A helical minibinder against an Azospirillum STAS domain

The starting design is a 66-residue minibinder that lays two helices against a mostly helical face of a STAS domain-containing protein from Azospirillum.

Target sequence: MRPTPSHSTVSLHPFATAQGGYGLRAVLSGRVDHAALPGLTPLLRRVAEARAVTLCVDLGRVEFLDSCGIGILLALRNAVLDHGGAIAFENHPPRIRRVLERSRIVALTDSPRIIDGGLALPAAA

Starting design: MPRRFSEEERDRILRPYLEKAEAFVRYILRNPSAEGPRAALELSRGFFEAMDAFLELIDEQDEEDQ

Structure prediction before any mutation:
Amino acid sequence: MRPTPSHSTVSLHPFATAQGGYGLRAVLSGRVDHAALPGLTPLLRRVAEARAVTLCVDLGRVEFLDSCGIGILLALRNAVLDHGGAIAFENHPPRIRRVLERSRIVALTDSPRIIDGGLALPAAA
Amino acid sequence: MPRRFSEEERDRILRPYLEKAEAFVRYILRNPSAEGPRAALELSRGFFEAMDAFLELIDEQDEEDQ
């Protein structure tokens, strides 16, 4: 049986960056814990396959985030950076921001404006 | 026995957990078995439980320092 909506936590919205590169907005909802990993695997694979992806991760609808979830987000960050991309976490709880900043794993999270900045989003209806 | 952790201590304690979490996800991506991420998570359960406990301690300290 497929996971409940709280386990199906990611919506992916591709876009073209202003420089013509590949952008991807990931909106996470519900619980980001060990049970979320199957739902996030496609995102992780797309990041690992893409070159120089610009990834925007919106945490504003996340209801619960534990250490496994933090680990997933950090692995996502490292995968993006390893392939020459850029990543930003948006709307994250203060505790999560502190963990990411203290570990110096957060390298390019100071640009949440990239997510807000008029990049062409396919979901403009 | 909770005690205050400096920022340097928090970084030193969290770093090995963060490194293992990243390696864990790389392992899942390289090993697309039918048992998948669930089996890998069971093998890593104690590691994440320890990280959760530490995060709760520092979160409690940050509330006090408010």

Binder helix 1 runs Leu18, Ala21, Val25 and Leu29 along a largely nonpolar strip that includes target Leu74, Gly71, Ile72 and Leu44. Helix 2 gathers Phe48, Met51, Asp52 and Leu55 around target Ser67, and its Asp62 forms a salt bridge with target Arg102. All structures here are computed, and every effect comes from a prediction model's assessment of the interface, not from measurement. Each candidate is compared with the parent, the best design so far.

1. Pro37→Glu ranks higher and is carried forward. In helix 2, the proline grazes target Thr41, whereas the glutamate grazes target Pro38. A salt bridge also appears between binder Asp59 and target Arg98. With so little direct contact, the gain may come from replacing proline with a residue better suited to a helix.

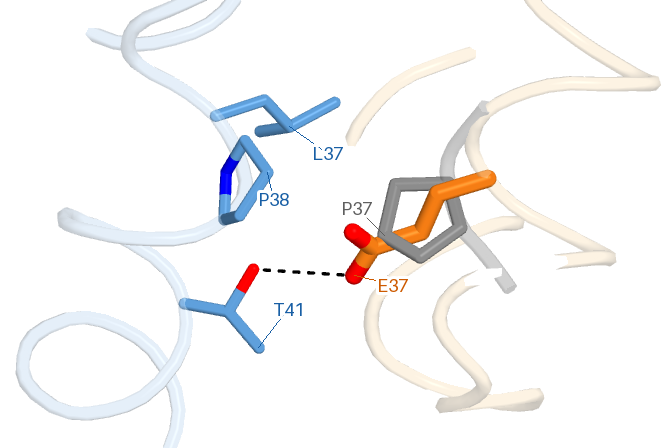
Pro37→Glu near target Leu37, Pro38 and Thr41, with the old side chain gray, the new one orange and target residues blue. Throughout, dashed lines are the polar contacts of just the one model drawn; the description keeps to bonds found in a majority of the models.

2. Leu14→Tyr with Glu63→Met is a poorer predicted binder, so the parent stays. Leu14, in helix 1, rests against target Arg102, while Glu63, in helix 2, only brushes target Arg98. The candidate cannot be placed reliably. A bulkier ring or the lost negative charge could be responsible.

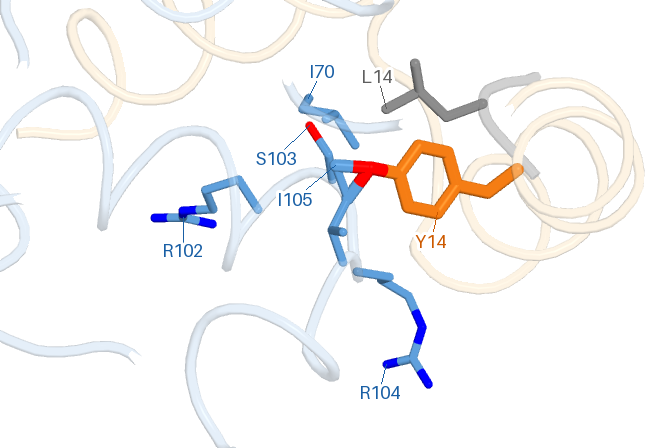
Leu14→Tyr beside target Ile70, Arg102, Ser103, Arg104 and Ile105.

3. With Met51→Tyr, computed binding goes down. The parent's methionine lies against target Ser67, and the tyrosine version finds no dependable binding mode. A rigid ring probably fits this spot less well than a flexible chain.

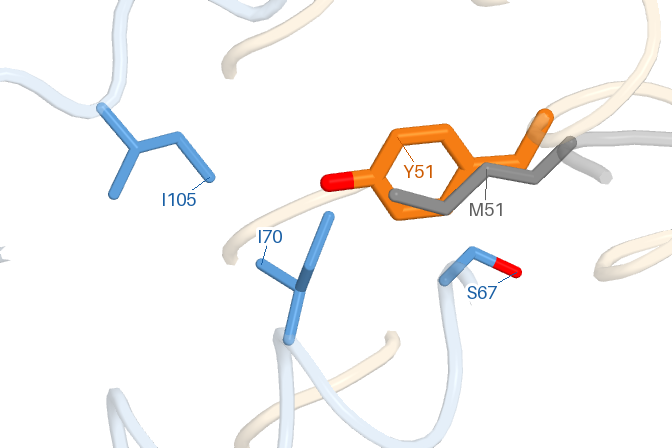
Met51→Tyr beside target Ser67, Ile70 and Ile105.

4. Glu22→Gln ranks lower. Both side chains reach from helix 1 to lie against target Leu74 and Ala75 and hydrogen-bond to target Asn78. The edit removes a charge, but the contacts do not explain the drop.

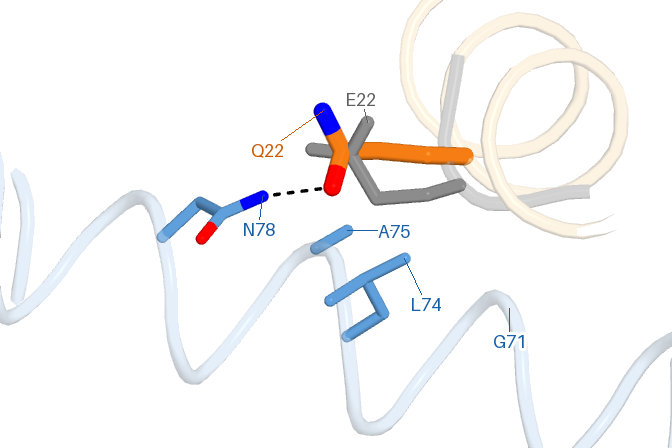
Glu22→Gln among target Gly71, Leu74, Ala75 and Asn78.

5. Asp52→His is a far poorer predicted binder. The aspartate hydrogen-bonds to both the side chain and backbone of target Ser67, despite sitting near the like charge of target Asp66. With histidine, the placement becomes uncertain, perhaps because the ring cannot reproduce that close polar fit.

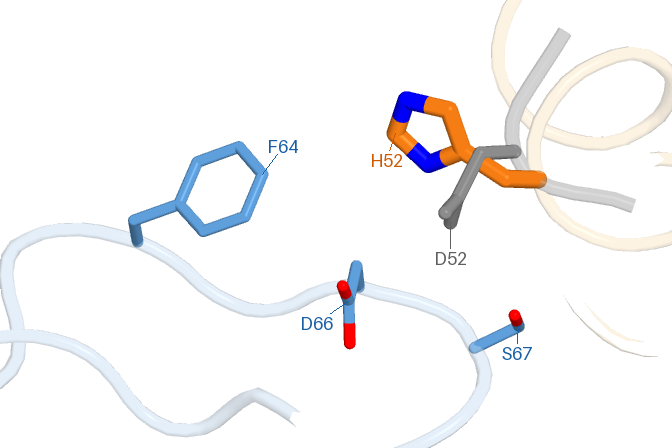
Asp52→His beside target Phe64, Asp66 and Ser67.

6. Leu29→Val ranks higher and becomes the parent. At the end of helix 1, valine keeps leucine's packing against target Thr41 and Leu44 and adds a backbone hydrogen bond with target Arg45. The shorter side chain may let the helix settle closer, apparently outweighing the loss of the bridge from binder Asp59 to target Arg98.

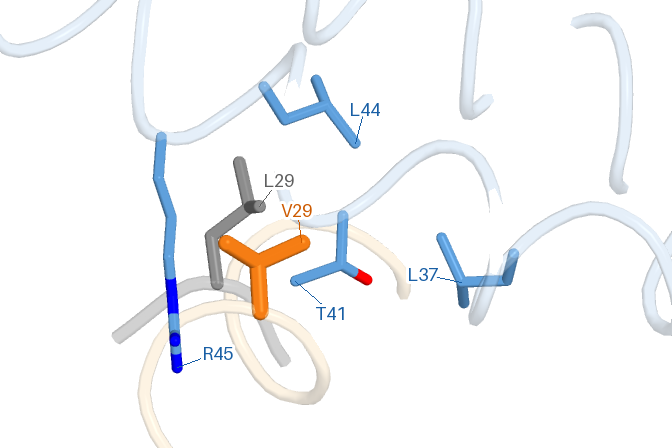
Leu29→Val near target Leu37, Thr41, Leu44 and Arg45.

7. For Leu14→Arg with Leu18→Ile, computed binding goes down sharply. In this parent, Leu14 skims target Arg102 and Leu18 sits against target Leu74 and Ser103. The candidate has no trustworthy docked position. Arginine might repel target Arg102, and isoleucine's branching near the backbone might spoil the fit, but the two effects cannot be separated.

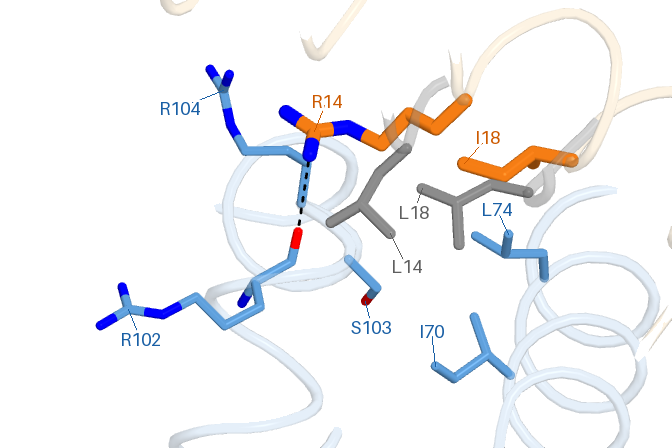
Leu18→Ile and Leu14→Arg near target Ile70, Leu74, Arg102, Ser103 and Arg104.

8. Glu22→Ser with Met51→Ser ranks far lower. Glu22 covers target Leu74 and Ala75 and hydrogen-bonds to target Asn78, while Met51 meets target Ser67 and Ile70. The double serine variant cannot be docked with confidence, plausibly because shortening both side chains strips packing from both helices.

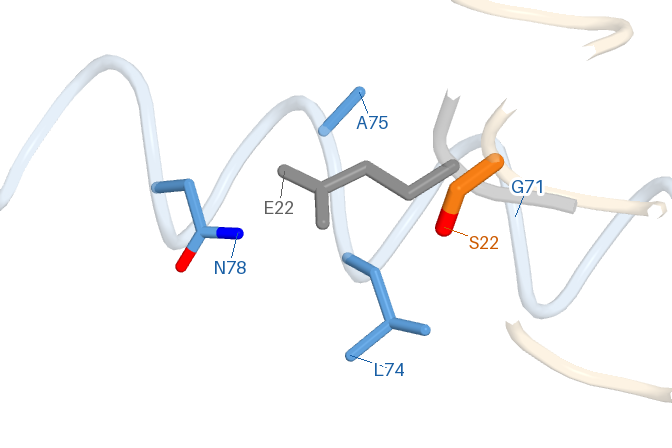
Glu22→Ser, with the variant laid onto the parent's pose, near target Gly71, Leu74, Ala75 and Asn78.

9. Arg10→Ile with Asp62→Glu is a better predicted binder, and both edits are kept. Isoleucine packs against target Arg102, where Arg10 of helix 1 had brought a like charge. Glu62 retains the aspartate's salt bridges to target Arg98 and Arg102, and its longer chain also leans on Arg98. Elsewhere, binder Asn31 gains a backbone hydrogen bond with target Arg45, and binder Glu37 hydrogen-bonds to target Thr41. Both edits suit this basic patch, though neither can be credited alone.

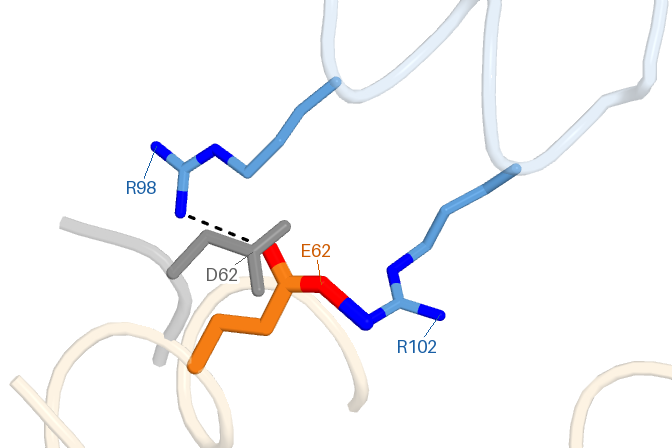
Asp62→Glu beside target Arg98 and Arg102.

10. Ala21→Gly ranks much lower. Alanine lightly touches target Ser67 and Gly71, and glycine only the latter. Packing also disappears between binder Leu14 and target Arg102, binder Met51 and target Ile70, and binder Leu55 and target Ser67. Glycine's flexibility may loosen helix 1, which would explain such widespread losses from removing a methyl group.

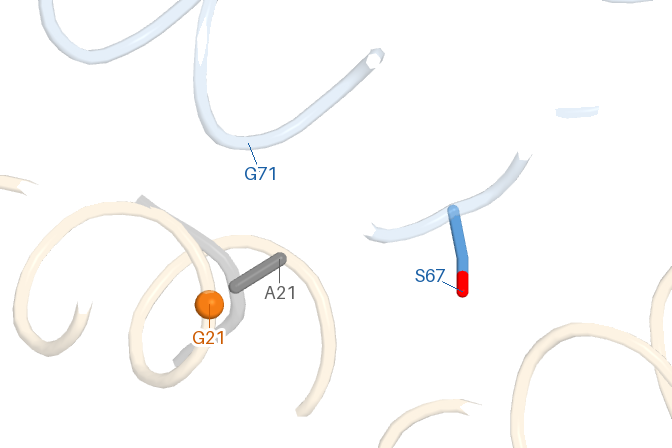
Ala21→Gly opposite target Ser67 and Gly71.

11. Ala50→Arg leaves computed binding about level, and the parent stays. Neither residue makes lasting contact with the target from this helix 2 position, so the added bulk and charge probably go unnoticed.

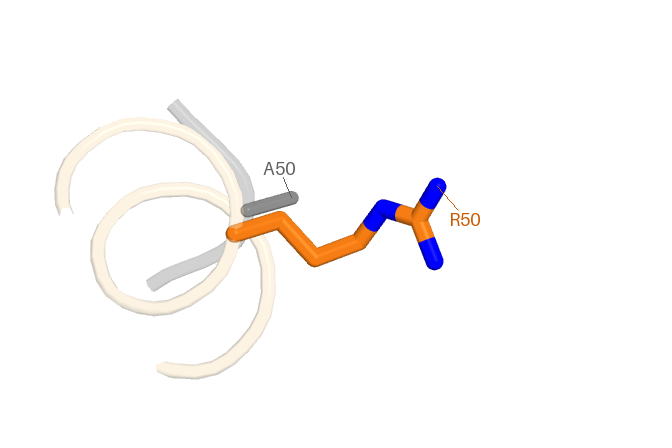
Ala50→Arg, with no target residue close enough to draw.

12. Asp11→Glu with Glu22→Leu is a much poorer predicted binder. Position 11, in helix 1, loses its salt bridge to target Arg104. Leu22 still meets target Leu74 and Ala75 but lets go of Asn78. Binder Glu7 and Leu14 lose their hold on target Arg102, and binder Leu18 leaves target Ser103. New packing elsewhere, such as binder Phe24 on target Cys68, suggests that helix 1 shifts, though either edit could be the cause.

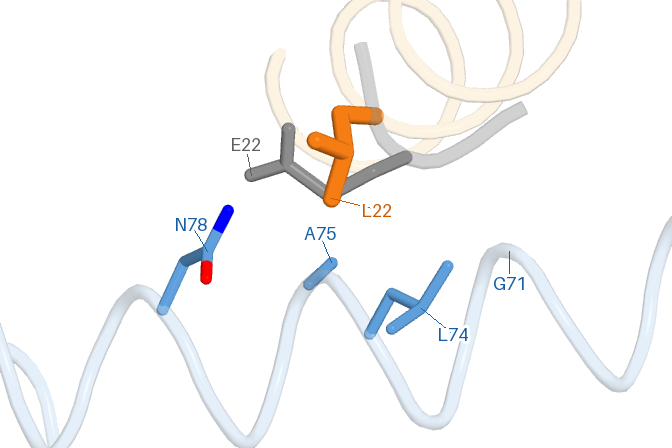
Glu22→Leu among target Gly71, Leu74, Ala75 and Asn78.

13. With Leu14→Gln and Val29→Met, computed binding goes down steeply. Gln14 trades packing on target Arg102 for a hydrogen bond to its backbone. Met29 touches target Leu44, giving up valine's contact with target Thr41 and backbone bond with target Arg45. The hydrogen bonds gained by binder Asn31 and Glu37 vanish too, although binder Arg26 now pairs with target Asp82. A longer residue at 29 may push the helix end away, but Gln14 could equally contribute.

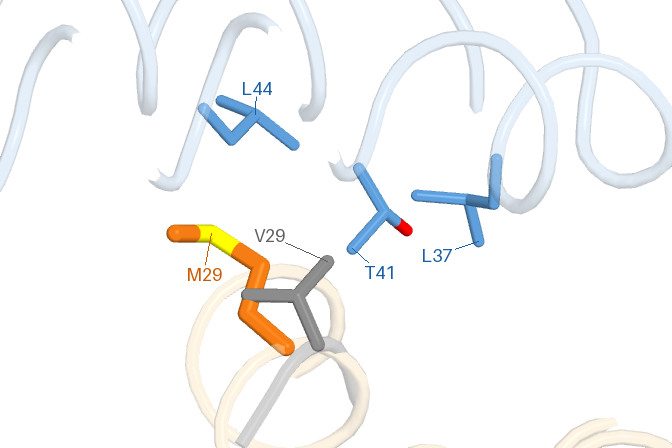
Val29→Met near target Leu37, Thr41 and Leu44.

14. Asn31→Gln with Asp52→Asn ranks higher, giving a new parent. The loop residue Gln31 only grazes target Arg45, losing the backbone hydrogen bond. Asn52 preserves the hydrogen bonds to target Ser67 and now also bonds to target Asp66, replacing a repulsion without adding histidine's bulk. Binder Val25 gains contact with target Leu37, and binder Leu41 with target Pro38 and, through a backbone bond, His34. Asn52 is the likelier source of the gain, but it is not tested alone.

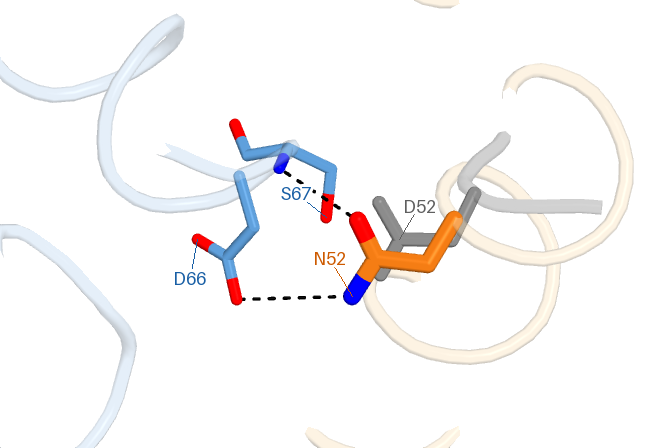
Asp52→Asn beside target Asp66 and Ser67.

15. Leu55→Arg ranks far lower. Leucine sits against target Ser67, whereas arginine merely brushes target Asp66, Ser67, Ile70, Val99 and Ser103. Binder Glu7, Ile10 and Leu14 all lose target Arg102. A long, positive side chain seems ill suited to this partly nonpolar spot near the target's arginines.

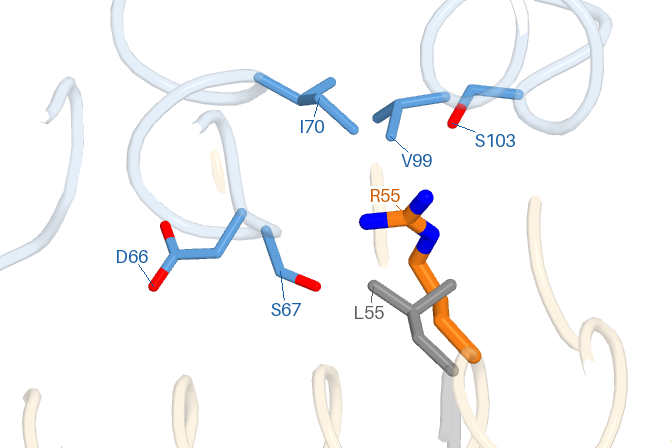
Leu55→Arg among target Asp66, Ser67, Ile70, Val99 and Ser103.

16. Gln66→Arg ranks about the same, and the parent is retained. This is the binder's last residue, and neither version settles against the target.

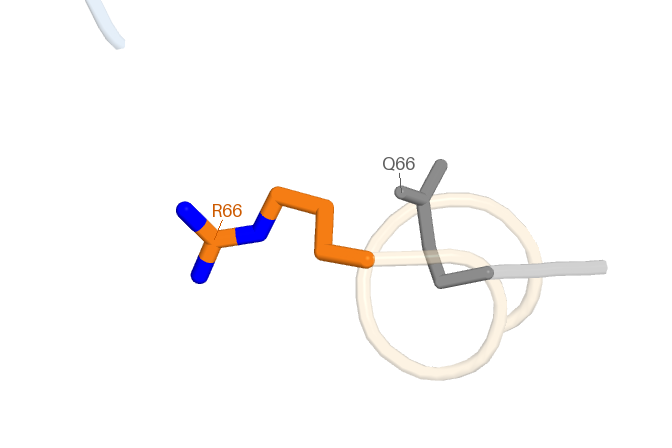
Gln66→Arg, with no target residue within drawing range.

The best design is candidate 14, carrying Arg10→Ile, Leu29→Val, Asn31→Gln, Pro37→Glu, Asp52→Asn and Asp62→Glu. It ranks far higher than the start, and its interface is predicted with confidence.

Final design: MPRRFSEEEIDRILRPYLEKAEAFVRYIVRQPSAEGERAALELSRGFFEAMNAFLELIDEQEEEDQ

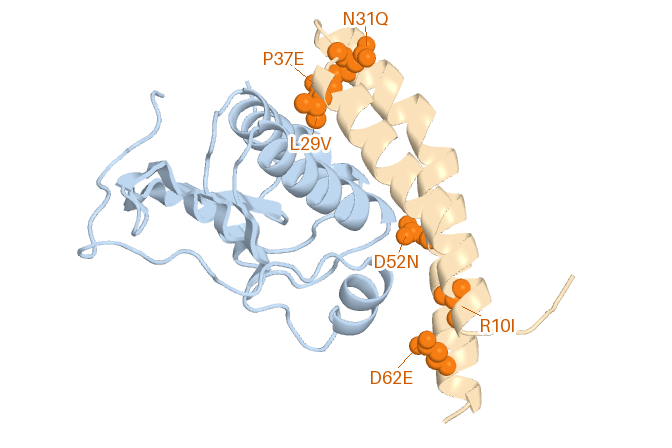
The final complex, with the target pale blue, the binder pale orange and side chains that differ from the start as orange spheres.

The predictions favor a closely fitted nonpolar core with well-matched polar edges. On binder helix 1, that means Leu18 against target Leu74, alanine rather than glycine at 21, Val25 over target Gly71 and Ile72, and a compact valine at 29 by target Thr41 and Leu44. Glutamate does best among the residues tried at binder position 22, next to target Asn78. On helix 2, Leu41 and Phe48 cover target His34, while Phe48, Met51 and Leu55 surround target Ser67. Binder position 52 appears to want a small, neutral hydrogen-bonding side chain for target Asp66 and Ser67.

The basic patch at target Arg98 and Arg102 is best met by acids, binder Glu7 and Glu62, and by aliphatic packing from Ile10, Leu14 and Ile58, although the evidence at 10, 14 and 62 comes only from paired edits. The predictions disfavor rings at binder positions 51 and 52 and positive charge near that patch, most clearly at 55. Binder positions 50 and 66 accept arginine with little computed effect.